The starting design was a nanobody set against a CUB domain of human cubilin, with its CDR2 and CDR3 lying across the target's strands and neighbouring loops. Binding was never measured, so every structure and outcome here is a computed prediction.

Target sequence: CGGFLRTGDAPVFLFSPGWPDSYSNRVDCTWLIQAPDSTVELNILSLDIESHRTCAYDSLVIRDGDNNLAQQLAVLCGREIPGPIRSTGEYMFIRFTSDSSVTRAGFNASFHKS

Starting nanobody: EVQLLESGGGEVQPGGSLRLSCAASGFSVSDYPMSWYRQAPGKQREWVSIILGNGMTAYAESVKGRFTISRDNAKNTLYLQMSSLRAEDTAVYYCARNDIRGFYLRLYTNVAYWGQGTLVTVKP

Here is the predicted structure of the unmutated complex.
């Protein structure tokens, strides 16, 4: 699961595995989003991920760059939907992981060049 | 057999309102992402609005605040309420059933079925 996605004028929608049904345990999905010559705006539309104070169990991590070492923009779990998340360059890196237990409906989001 | 039949197009004055309908058969409108697209004379087809299976909606920037997508599950019908219409809204409007490809949906390539279209003309 995951992939490389180039955004254009129209938004692209992104979904946790199984959405709108519950995601599986032990999921590790990675998306790299490119907005050529622009920046990426990600809007979380629904969020229901296993809650934890530091999102140590299941998490949706958004990074400003093209890899898993780029600076974090957000680390999400639970149900609280953040405002729009924006990269500073043309890449946004997104990783969704779930641990060995407890699953929820997951997430859906949209992204577009900004 | 999947069928999508648009209706409600016609002529309207600038600033006017019009409601488009899309009667669906062969599937339930609540089970799939559904969209409206439009194609103005001499232009490429463009995405207008989408409603997702969970009821969430999104709109193209050019129509945001003026158009509202909705559905009636009992009638198995998708709607587009258009208001504050402008000359640039003149187009053939198409209903579409989108297709989620695993973990994402691309609005211009992930369309499983198209309707036949209904013409909306906003007179100058």

In CDR3, F103 and L105 made backbone hydrogen bonds with target F15 and F13, while R106, L107 and Y108 met target R6, P11 and A10. In CDR2, I50 and A58 rested on target F13, L52 and N54 on target W19, and M56 on target L45 and S46. Framework W47 touched target P11.

## Round 1: G53I

The first replacement put isoleucine at G53, a CDR2 residue with no lasting target contact. It was predicted to improve binding and entered the working design. I53 grazed target W19 and P20, probably giving their rings a little nonpolar cover, and elsewhere I100 reached target W19.

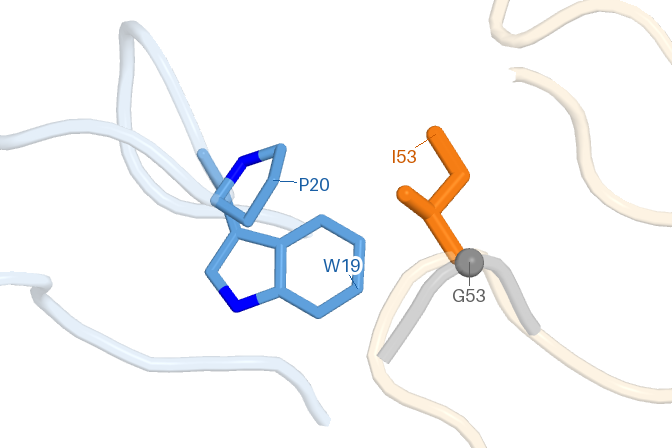
G53I beside target W19 and P20, with the old side chain gray, the new one orange and target residues blue. These views use one predicted model apiece and draw its polar contacts as dashes; a bond that most other predictions lack is treated as absent in the text.

## Round 2: M56N

M56, which leaned on target L45, became asparagine. The modelled interaction got much stronger, and the replacement was kept. N56 still touched L45 and hydrogen-bonded to target N108, while N54 gained a bond to target S46. A short amide seems to suit these polar strand residues better than a greasy methionine.

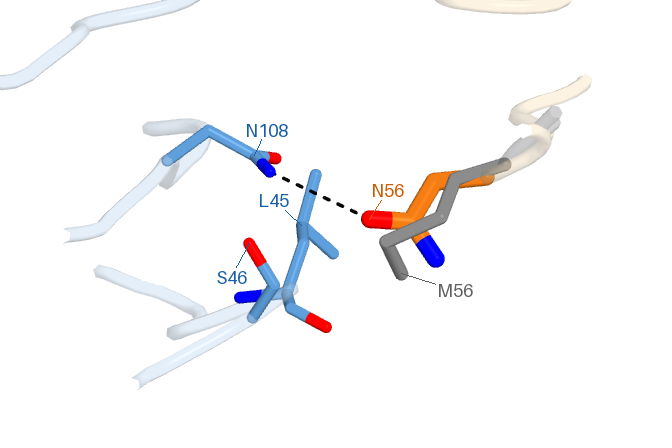
M56N with target L45, S46 and N108.

## Round 3: F103G

Glycine replaced F103, removing a ring that touched target C1 and P17. This was predicted to be advantageous and was carried forward. Those contacts disappeared, but the backbone bond to target F15 survived, suggesting that the main chain does the work here and settles more easily without bulk.

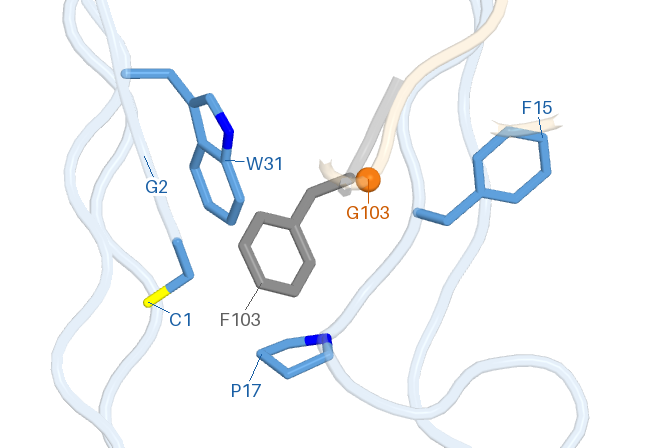
F103G with target C1, F15 and P17.

## Round 4: L105F

L105 lay against target F13 and F15 and paired with the F13 backbone. Phenylalanine here was predicted to impair binding severely and was dropped. The complex could not be placed reliably; perhaps the ring was too large to fit beside the target's own.

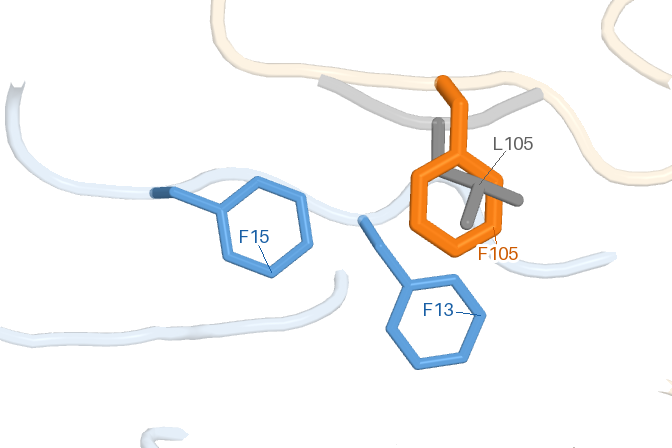
L105F with target F13 and F15.

## Round 5: N54Q

N54, touching target W19 and bonded to target S46, was lengthened to glutamine. The modelled interaction weakened, so asparagine stayed. Q54 held both contacts, but N56 switched its hydrogen bond from target N108 to the target L45 backbone. The extra length may have nudged CDR2 out of position.

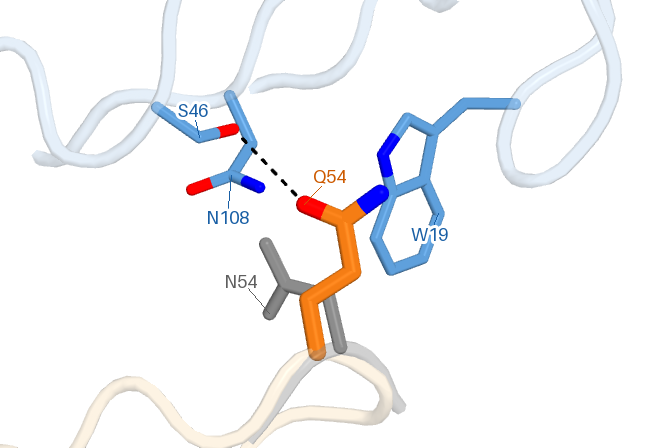
N54Q with target W19, S46 and N108.

## Round 6: A58Y

Tyrosine replaced the small A58, which sat on target F13. Predicted binding suffered, and the working design kept alanine. Y58 reached target L45 as well, but N56 lost that contact, I53 left target W19, and N54 lost its bond to target S46. The ring probably crowded its neighbours.

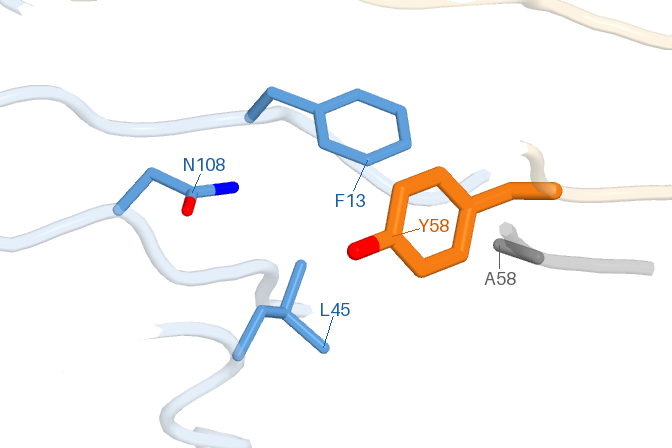
A58Y with target F13, L45 and N108.

## Round 7: I100W

In CDR3, I100 bridged target F15 and W19. Swapping it for tryptophan was predicted to be damaging, and isoleucine remained. W100 touched the same residues while the bond from N54 to target S46 vanished, so the added bulk apparently disturbed CDR2 without finding new partners.

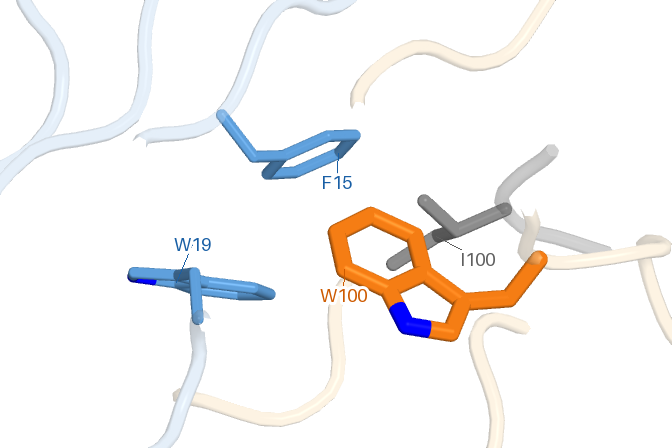
I100W with target F15 and W19.

## Round 8: L52H

L52, by now against target F13 and F15, became histidine. The modelled interaction got far weaker, and the variant was set aside. H52 met the same rings, but N56 traded its bond with target N108 for one to the target L45 backbone. Burying a polar side chain on this oily patch was probably costly.

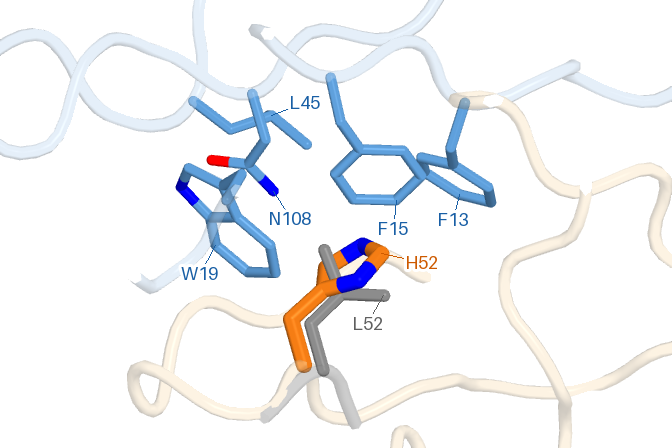
L52H with target F13, F15, L45 and N108.

## Round 9: Y104L

Leucine took the place of Y104, which spanned target L5, V12 and L14. Binding was predicted to improve, and L104 joined the working design. It touched L5 and L14 but not V12. A compact, branched side chain may nest better between these target leucines, making fit more valuable than reach.

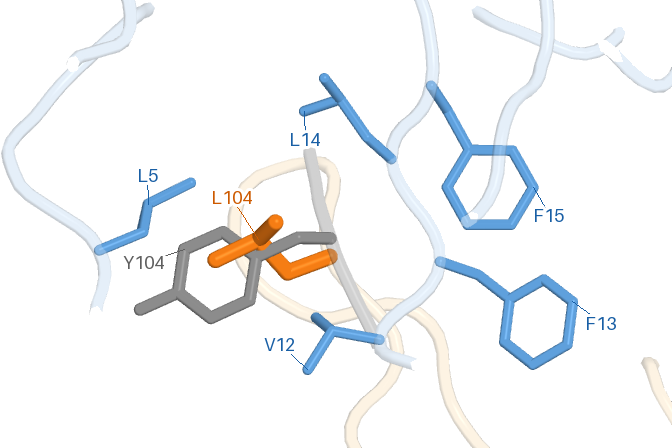
Y104L with target L5, V12 and L14.

## Round 10: A58F

A58, still on target F13, was changed to phenylalanine. The predicted damage was large, so alanine stayed. F58 reached target L45, N56 lost target L45 and N108, and CDR3 shifted its contacts toward target G2 and W31. As with tyrosine, a ring seems to displace N56.

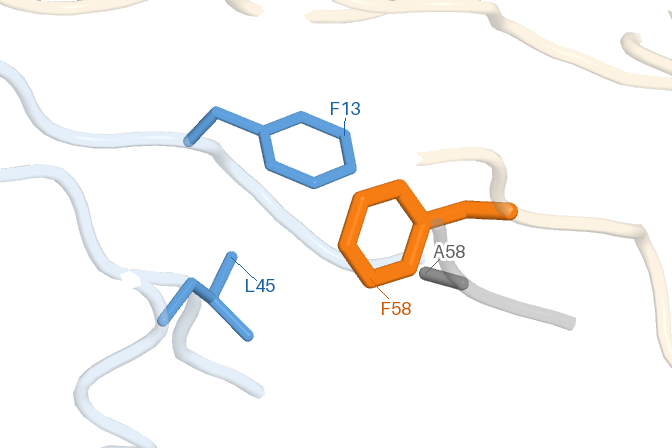
A58F with target F13 and L45.

## Round 11: Y108I

The binder's Y108, resting on target loop residue A10, became isoleucine. This was predicted to impair binding greatly and was not kept. No trustworthy arrangement of the complex emerged, so contacts cannot explain the loss, though isoleucine may simply lack tyrosine's reach.

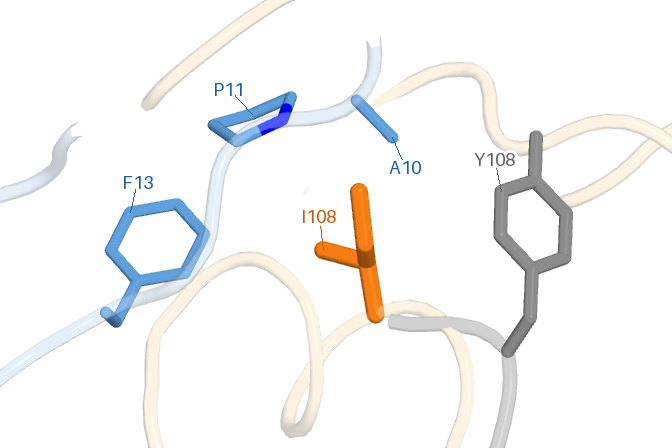
Y108I overlaid on the earlier design's pose, with target A10, P11 and F13.

## Round 12: L105Y

Tyrosine was tried at L105, against target F13 and F15. The modelled interaction weakened sharply, leaving leucine in place. As with phenylalanine, the binding geometry was uncertain, which fits the idea that an aromatic ring has too little room here.

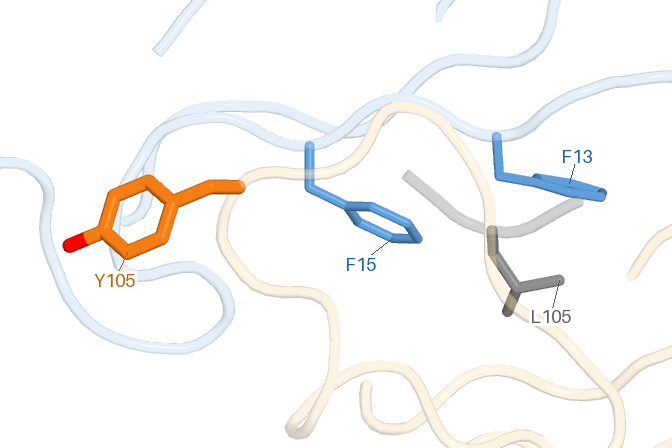
L105Y overlaid on the earlier design's pose, with target F13 and F15.

## Round 13: G103I

G103, whose only contact was its backbone bond to target F15, became isoleucine. The replacement was predicted to be very damaging and was discarded. I103 kept the bond and added contacts with target F15 and W31. Its branched side chain may have strained a backbone shape that glycine adopts easily.

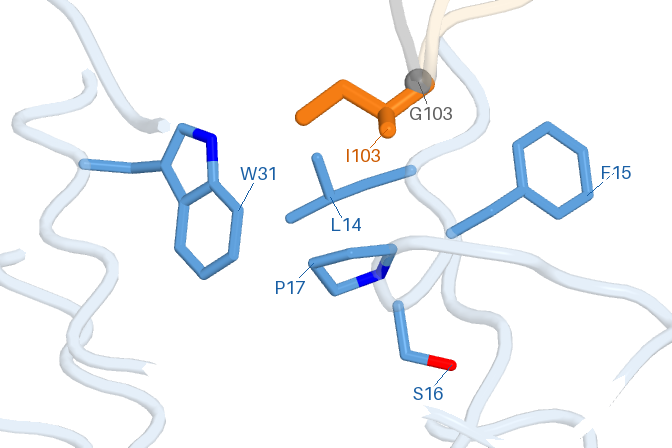
G103I with target F15 and W31.

## Round 14: Y108F

Phenylalanine removed just the hydroxyl from Y108, the binder's contact with target A10. Predicted binding fell steeply, and tyrosine was retained. F108 had no consistent hold on the target, and R106 lost its bond to the target R6 backbone. The hydroxyl may help position this part of CDR3, although it showed no hydrogen bond to the target.

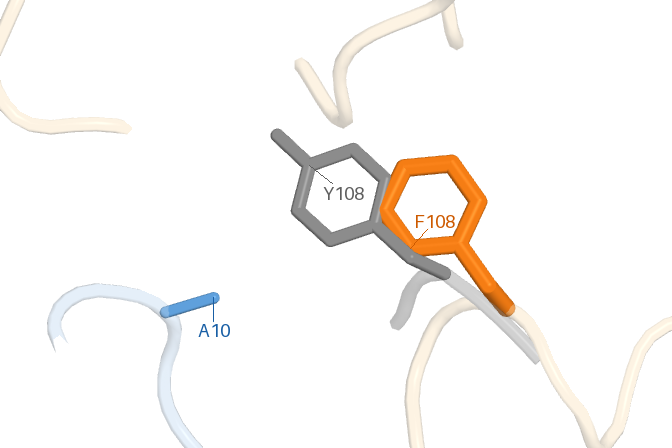
Y108F with target A10.

## Round 15: R106N

R106, hydrogen-bonded to the backbone of target R6, was shortened to asparagine. The modelled interaction became much weaker, so arginine stayed. N106 touched target L5, probably too short to make the old bond. Nearby G102 gained bonds to target G2 and W31, but N56 lost target L45 and N108, suggesting a shift across the interface.

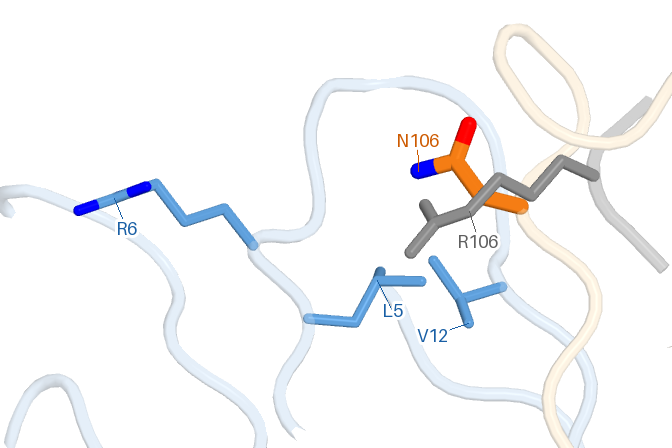
R106N with target L5, R6 and V12.

## Round 16: L104R

Arginine replaced L104, which nestled against target L5 and L14. It was predicted to impair binding and was not adopted. R104 kept L5 and bonded to the target G2 backbone but lost L14. A charged group was probably a poor trade on this nonpolar patch.

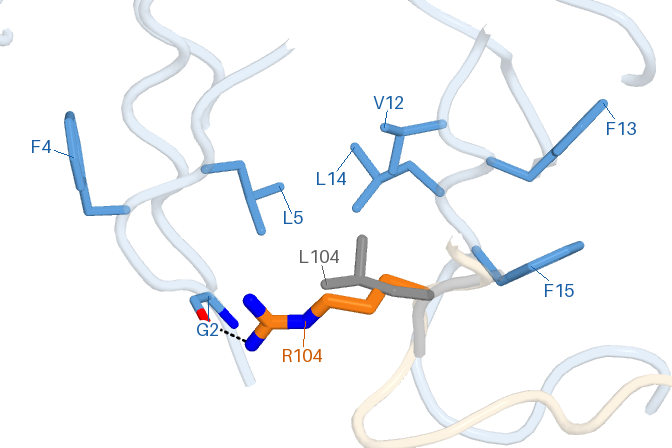
L104R with target G2, L5 and L14.

## Round 17: L104M

The same leucine, on target L5 and L14, was exchanged for methionine. The modelled interaction got weaker, and the working design was unchanged. M104 touched only L5, and R106 lost its bond to target R6. Being nonpolar appears insufficient without leucine's shape.

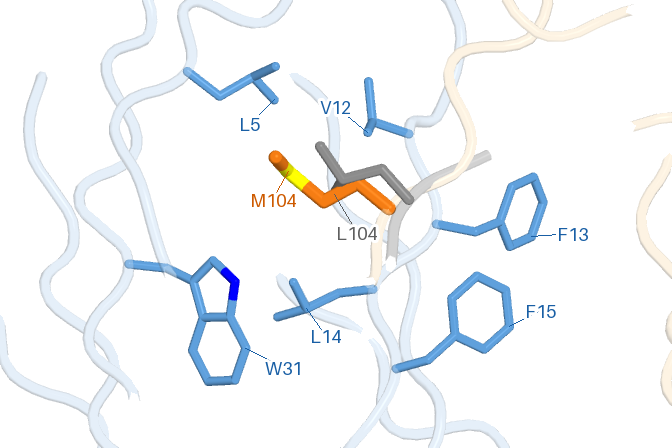
L104M with target L5 and L14.

## Round 18: L52N

L52, then in contact with target F15, became asparagine. A large loss of binding was predicted, and leucine was kept. The complex had no dependable placement to inspect, but together with histidine, this suggests that polar side chains suit the site poorly.

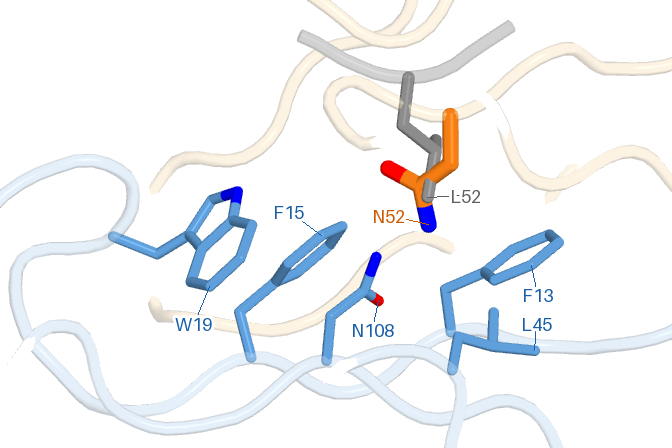
L52N with target F13, F15 and W19.

## What this target wants

The best design overall carried G53I/M56N/F103G/Y104L. It had a confidently modelled interface and was predicted to bind far better than the start.

Final nanobody: EVQLLESGGGEVQPGGSLRLSCAASGFSVSDYPMSWYRQAPGKQREWVSIILINGNTAYAESVKGRFTISRDNAKNTLYLQMSSLRAEDTAVYYCARNDIRGGLLRLYTNVAYWGQGTLVTVKP

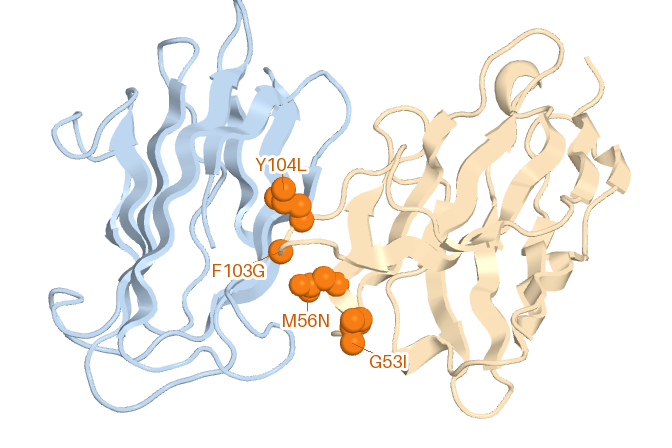
The final complex, with the target pale blue, the binder pale orange and side chains that differ from the start as orange spheres.

The predictions favor a CDR3 whose backbone pairs with target F15 and F13, using glycine at 103 and leucine at 105. Between them, leucine at 104 fits target L5 and L14. Further along, they favor a long arginine at 106 to reach the target R6 backbone, and tyrosine at 108, hydroxyl included, against target A10.

Over target F13, F15 and W19, the preference is for aliphatic cover from binder L52, I53 and I100, with a small alanine at 58. Binder W47, I50 and L107 also contact the target but were never varied. At the polar edge, asparagines at 54 and 56 are favored for hydrogen bonds to target S46 and N108.

The predictions argue against aromatic rings at binder positions 58, 100 and 105, bulk at 103, and polar residues at 52. They also caution against valuing a new contact in isolation, since several variants gained one while losing a CDR2 hydrogen bond and were modelled as weaker.